A helical minibinder on the ribonuclease VapC

The binder covers a largely helical surface of the bacterial ribonuclease VapC, where aliphatic and aromatic side chains lie among polar residues and short loops. All structures and binding effects described here come from computation, with no measurement behind them.

Target sequence: MIAEVLIDTNVLVYAYDGREPRKQARALETLGPLVATGRGVLSAQVLGEWYRAVTRKLRPALSSADAASQAAALLRAWRVFPVTPLVVLEATRGARDHRLDYWDAQIWATARLNQVSVVLSEDFADGRTLEGVRFRDPFARSFTSAELGI

Starting binder: MLSEKGRKLSEEKEEIFKELLGVLFKRYEIPNSIKARIILAAGAFMSEFDEKGLKEIKELIEDIKKNPEKYKKIDEVMKEVEEIRKRARERRR

Here is the predicted structure of the unmutated complex.
């Protein structure tokens, strides 16, 4: 069984953000091997949030056509989990039980219900484990890609 | 985990992918938005390529090195990569 790693939106967006060259480099160094080995996974939530970020917040912004084309390419290249009704229910429980913002709880729920034990995110407390799902900040100075086996 | 044969094939795919990226980034001025598009969409390269497709990619890499005038623009290389990917996909259907 290959240990999969779920990528949160902020990490994915940094890969496109030339204004943050250090974080962009770290994101690409981490994400490239994950997609190449088939270990990196996304959620439909992440793709939607990414689209909004790269068309609205990124400087320079991707055009709507380029962002849509890239979203389709990511969907083909990455395993992408749907947001099912069960994920929503689990997210409401996670938000309540772990005091998570709802959208963070939905990322957590997606990982948990799909048996993904690691989430890469800048937003969660680095190293925190919630019901078997470990959150790692790939931009923390303590992080090394070797800990993911890449 | 993968069998010994599967693990060796997976390692060869990764090496070929890294070599392709190295050639592309050495030869072409690539905007940041396109760099991410290449790297993060290249999972199709690893997941969709069979042994024949990987051999065709290796041959493309060598052709680029030997015949740089044939590949003046990155679009020409990406077109060839996509054609190789399509053939590998069709072989699996």
């Amino acid at each position: 069984m290959i240990a999969e790693v779920l990528i949160d939106t902020n990490v994915l967006v940094y890969a496109y953000d030339g204004r943050e060259p250090r974080k962009q480099a770290r994101a690409l160094e981490t994400l490239g091997p994950l997609v190449a080995t088939g270990r990196g996974v996304l959620s439909a939530q992440v793709l939607g949030e990414w689209y909004r970020a790269v068309t609205r917040k990124l400087r320079p912004a991707l055009s709507s056509a380029d962002a849509a084309s890239q979203a389709a390419a990511l969907l083909r290249a990455w395993r992408v989990f749907p947001v099912t009704p069960l994920v929503v229910l689990e997210a409401t429980r996670g938000a309540r039980d772990h005091r998570l913002d709802y959208w963070d709880a939905q990322i957590w729920a997606t990982a948990r219900l799909n048996q993904v034990s690691v989430v890469l995110s800048e937003d969660f407390a680095d190293g925190r484990t919630l019901e078997g799902v470990r959150f790692r900040d790939p931009f923390a100075r303590s992080f090394t890609s070797a800990e993911l086996g890449i | 985990m993968l069998s010994e044969k599967g693990r060796k094939l997976s390692e060869e795919k990764e090496e070929i992918f890294k070599e392709l990226l190295g050639v592309l980034f050495k030869r072409y001025e690539i905007p940041n938005s396109i760099k991410a598009r290449i790297i993060l969409a290249a999972g199709a390269f690893m997941s969709e390529f069979d042994e024949k497709g990987l051999k065709e990619i290796k041959e493309l890499i060598e052709d680029i090195k030997k015949n740089p005038e044939k590949y003046k623009k990155i679009d020409e290389v990406m077109k060839e990569v996509e054609e190789i990917r399509k053939r590998a996909r069709e072989r699996r259907r």

Initially, the binder's second helix lays A36, R37, I39 and L40 against the target. F17 reaches in from its first helix, and N32 from the intervening loop. Each variant is made from, and compared with, the best design so far, called the incumbent. Substitutions always refer to the binder.

1. Introduced into this binder, L40F is a large predicted improvement for binding. The second-helix leucine rests on target Y16, L28 and L31 and makes a backbone hydrogen bond to target W78. Phenylalanine lacks that bond but keeps the packing and extends it to target L12, L74 and W78. The broader ring probably fills this hydrophobic pocket more completely. The variant becomes the incumbent.

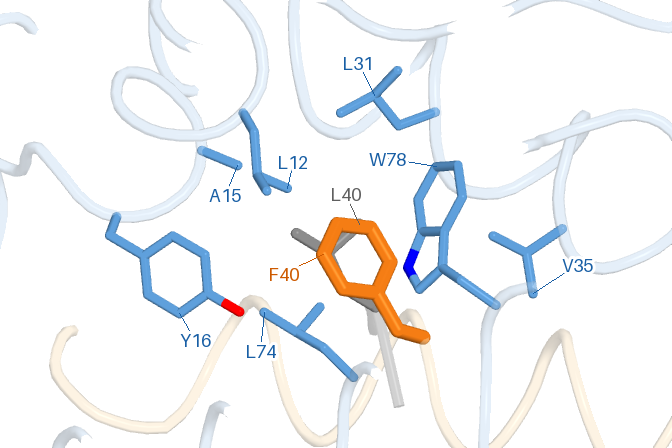
L40F among target L12, Y16, L31, L74 and W78, with the old side chain gray, the new one orange and target residues blue. Dashes in these pictures mark polar contacts in a single prediction; the description keeps to bonds found in a majority of the models.

2. Summary for S10L: a large predicted setback. The first-helix serine only grazes target T37, and leucine does little more, brushing target I2 and T37. The binder shifts, its E14 leaving target I150 and its F17 leaving target G32 and P33. In this setting, the added bulk apparently costs established packing without finding a seat of its own.

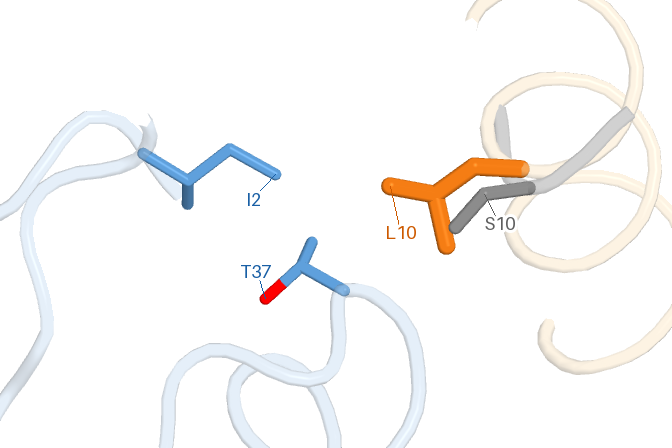
S10L near target I2 and T37, with the old binder laid onto the new pose.

3. Following S47K, the modelled complex is much less stable. Serine, in the second helix, packs against target A36 and shares a backbone-to-backbone hydrogen bond with it. Lysine bonds instead to the backbone of target R76. Binder I39 and F40 gain target V35, but contacts with target P33, Q70 and I150 lapse. Losing the close fit at target A36 may contribute.

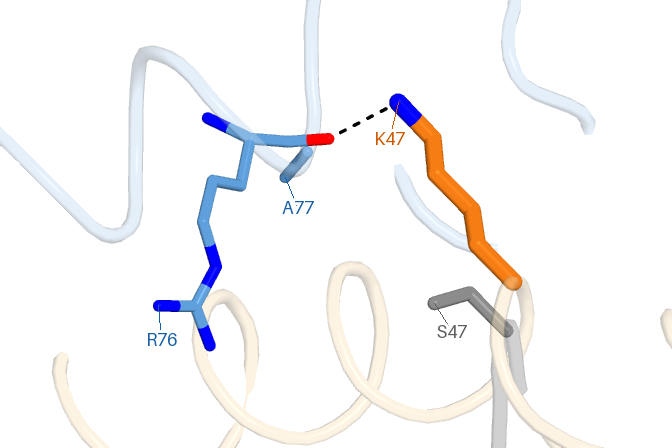
S47K near target R76 and A77, with the old binder laid onto the new pose.

4. Introduced together, E14P/F17Y/A44N are a large setback for predicted binding. Position 14 loses target I150, tyrosine 17 keeps target G32 and A36 but loses P33, and asparagine 44 only skims target A77, where alanine packs. The binder moves and sheds hydrogen bonds elsewhere. Proline may disturb the first helix, although the three effects cannot be separated.

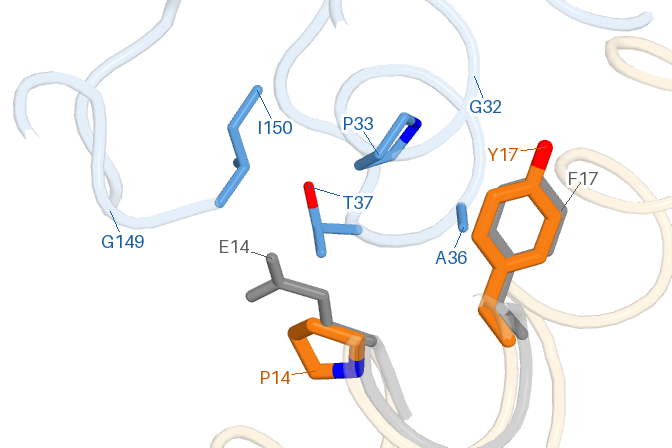
F17Y and E14P near target G32, P33, A36, T37 and I150.

5. Summary for S10L/S47K: a large computed setback. Leucine 10 finds no lasting partner, while lysine 47 abandons target A36 to pack on target R76 and A77 and bond to their backbone. The binder again shifts and loses packing on target G32, P33 and I150. Neither substitution rescues the other.

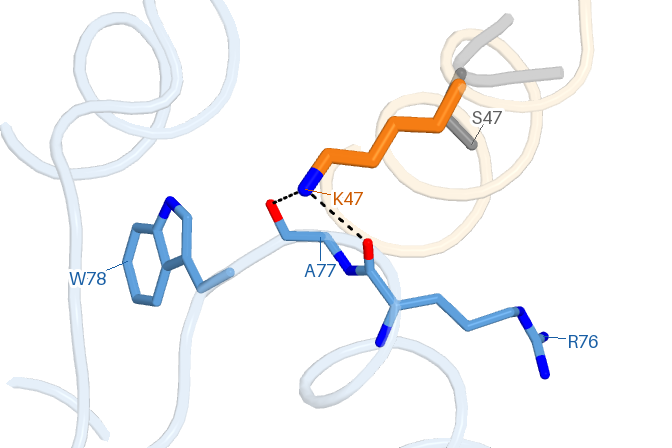
S47K near target R76, A77 and W78, with the old binder laid onto the new pose.

6. Following R37K/M46F, the complex is predicted to be much less stable. Arginine 37, despite the like charge of nearby target R76, hydrogen-bonds to target S69 and packs on target Q70 and A73. Lysine retains only Q70. Phenylalanine 46 loses methionine's faint touch on target A36, and binder S47 also stops packing there. Either substitution could be responsible.

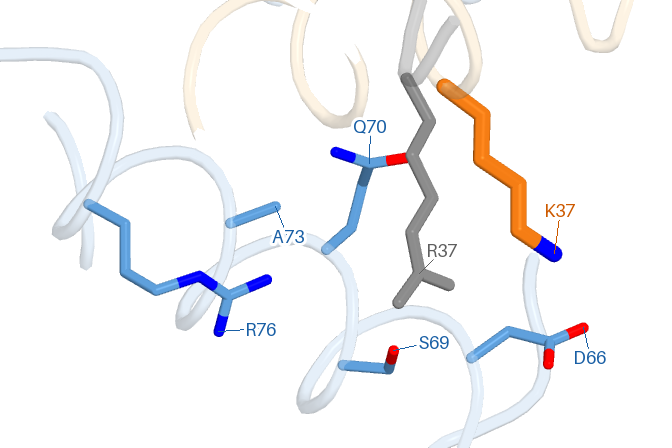
R37K near target S69, Q70, A73 and R76.

7. Introduced into the binder's loop, N32Q is a predicted setback for binding. Both amides hydrogen-bond to target Q24, so the contacts leave the difference unexplained. The longer, more flexible glutamine may pay more to hold the same bond. The incumbent still carries L40F alone.

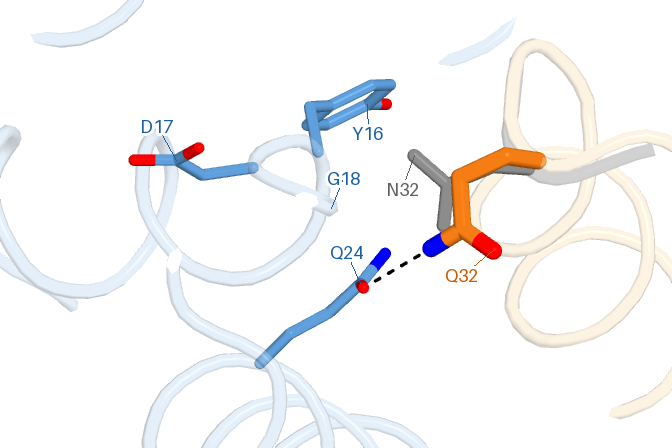
N32Q near target Y16, G18 and Q24.

8. Summary for S10L/I39V: a predicted improvement. Leucine 10 now packs on target I2, T37 and I150, and the smaller valine 39 keeps isoleucine's contact with target L28. Binder R7 and E11 reach target I150, while binder E14 leaves it for a salt bridge with target R39. The binder's loop loses hydrogen bonds to target Q24 and Q70. Since S10L alone fares poorly, trimming position 39 may let the leucine settle, though I39V is not tested separately. Both are carried forward.

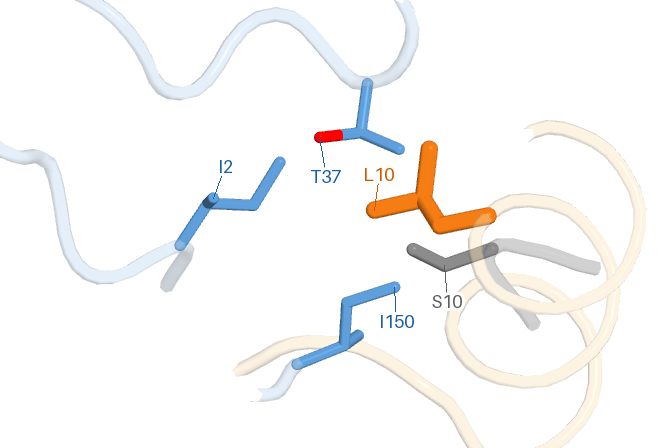
S10L beside target I2, T37 and I150.

9. Following E11M/R37D/F49L, the modelled complex is more stable. Methionine 11 keeps glutamate's packing on target I150, offering it a nonpolar partner. Aspartate 37 packs on target Q70, which arginine by now only grazes, and removes a positive charge from the neighborhood of target R76. Loop position 49 has no persistent contact with either side chain. Binder N32 and S33 recover hydrogen bonds to target Q24 and Q70. The credit cannot be divided, and all three enter the incumbent.

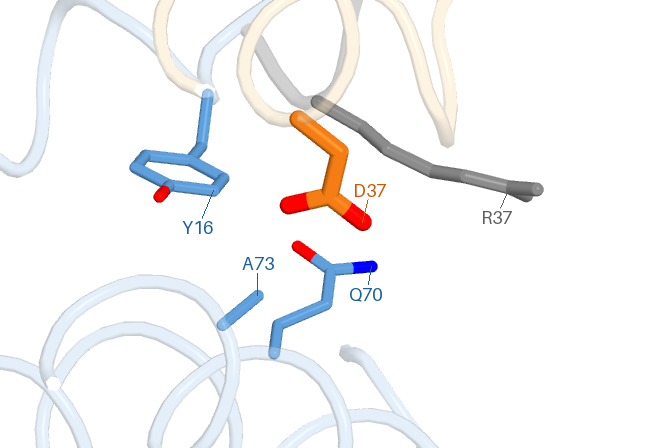
R37D near target Y16, Q70 and A73.

10. Introduced into this binder, M46I/S47K/K70N is a neutral change for predicted binding. Isoleucine 46 packs on target A36 as methionine does, and binder position 70 stays clear of the interface. Lysine 47 gives up serine's backbone bond, but here remains against target A36, adds target G38 and bonds to the backbone of target A77. These exchanges may roughly cancel. The incumbent stands.

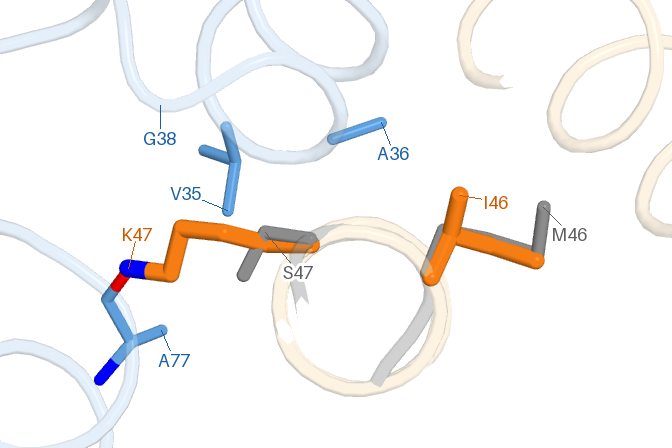
S47K and M46I near target V35, A36, G38 and A77.

11. Summary for F17K/K18R/F40A: a large predicted setback. The variant cannot be placed reliably on the target, so its contacts are unknown. Binder K18 only brushes target P33 in the incumbent, whereas F17 covers target G32, P33 and A36, and F40 fills the pocket. Removing both rings plausibly strips away the main hydrophobic support.

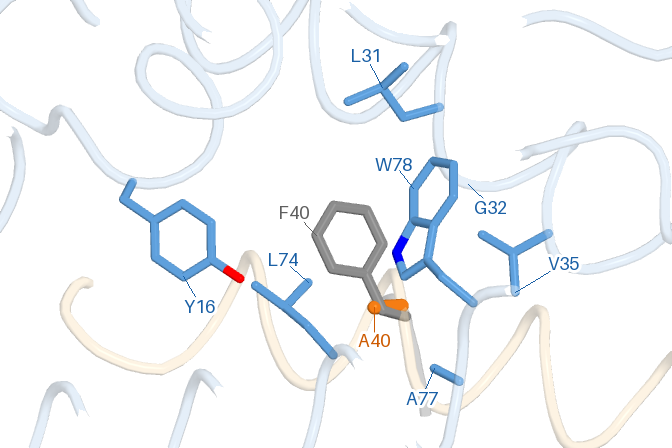
F40A near target Y16, L31, L74 and W78, with the variant laid onto the earlier design's pose.

12. Following L2K/R7M/E14A, the computed complex is less stable. Lysine 2 loses leucine's hold on target I2, and methionine 7 moves from target I150 to I2. Alanine 14 touches target I150 but gives up target P33 and the salt bridge to target R39. Binder L10 and M11 also leave target I150. New contacts from binder K18 apparently do not compensate.

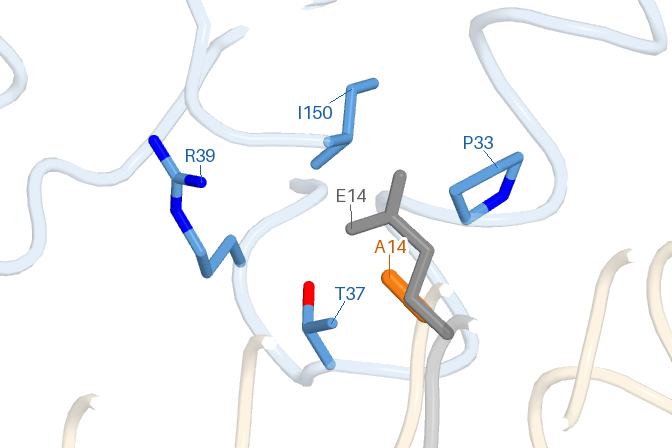
E14A near target P33, T37, R39 and I150.

13. Introduced together, L10F/K13L/E14K are a large predicted setback for binding. Phenylalanine 10 keeps target T37 but loses I2 and I150, while leucine 13 packs on target A36, which lysine only skirts. Lysine 14 forfeits the salt bridge and bonds to the backbone of target I150, which binder R7 and M11 no longer contact. Charge reversal near target R39 and a poorly fitting ring are both plausible causes.

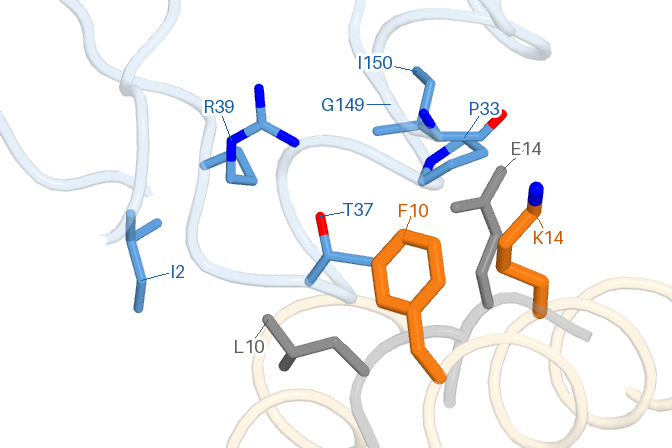
L10F and E14K near target I2, T37, R39 and I150.

14. Summary for L2V/F17M/F40Q: a predicted setback. Valine 2 and methionine 17 keep the partners of the residues they replace. Glutamine 40 hydrogen-bonds to target W78 but loses the ring's packing throughout the pocket. That polar bond is probably a poor exchange for buried nonpolar surface, although the other substitutions may contribute.

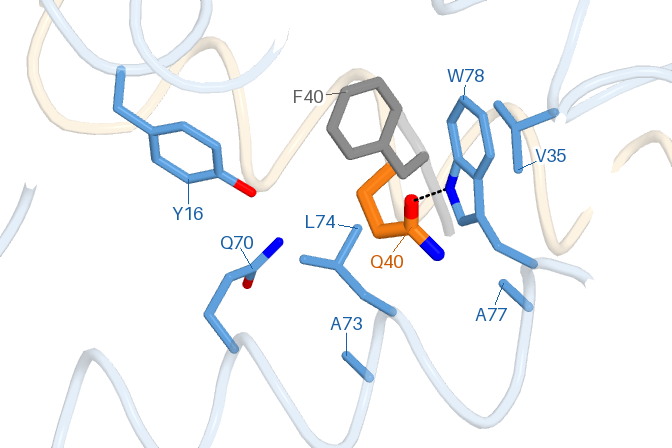
F40Q near target Y16, L74, A77 and W78.

15. Following S33D/F40E/M46N, the complex is expected to be much less stable. No dependable binding arrangement emerges. In the incumbent, S33 makes a backbone hydrogen bond to target Q70, M46 rests on target A36, and F40 occupies the pocket. Burying a carboxylate in that hydrophobic pocket is the likeliest difficulty, though it is not isolated here.

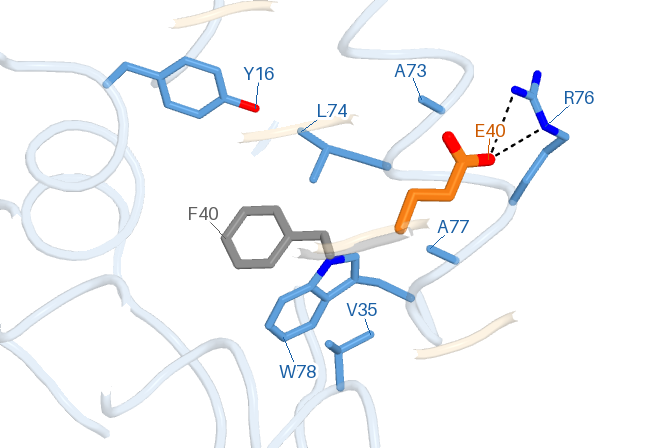
F40E near target Y16, V35, L74 and W78.

16. Introduced into this binder, M11E/S47K is a setback for modelled binding. Glutamate 11 loses methionine's packing on target I150, binder R7 also leaves that residue, and the salt bridge from binder E14 to target R39 breaks. Lysine 47 makes the same contacts as in the neutral variant 10, which suggests, without proving, that losing methionine is the greater cost.

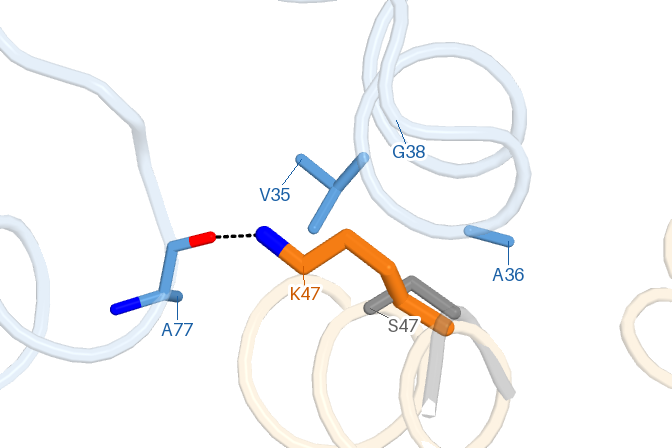
S47K near target V35, A36, G38 and A77.

The best design overall is variant 9, carrying S10L/E11M/R37D/I39V/L40F/F49L. Its interface is modelled with confidence, and its predicted binding is far better than that of the starting binder.

Final binder: MLSEKGRKLLMEKEEIFKELLGVLFKRYEIPNSIKADIVFAAGAFMSELDEKGLKEIKELIEDIKKNPEKYKKIDEVMKEVEEIRKRARERRR

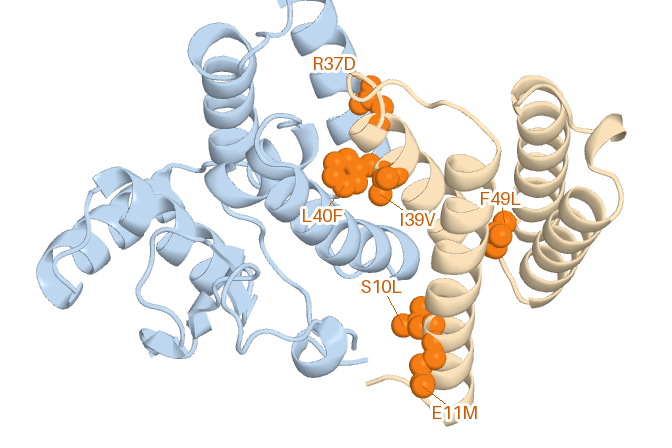
The final complex, with the target pale blue, the binder pale orange and side chains that differ from the start as orange spheres.

The predictions favor, above all, a large hydrophobic ring at binder position 40, filling the pocket of target L12, A15, Y16, L28, L31, L74 and W78. Phenylalanine outperforms leucine there, and every variant with a small, polar or charged replacement fares worse. Beside it, binder A36 and V39 provide compact nonpolar contacts with target A15, Y16 and L28.

On the binder's first helix, they favor F17 over target G32, P33 and A36, an acid at position 14 facing target R39, and flexible nonpolar side chains at 10 and 11 around target I150. Leucine 10 is favorable only once valine 39 is present. At the margins, the preferred design keeps short polar residues: N32 for target Q24, S33 and D37 for target Q70, and S47 for target A36. The changes to avoid are a longer amide at 32, lysine at 47, which is at best part of a neutral variant, and, on evidence from combined substitutions, proline or lysine at 14.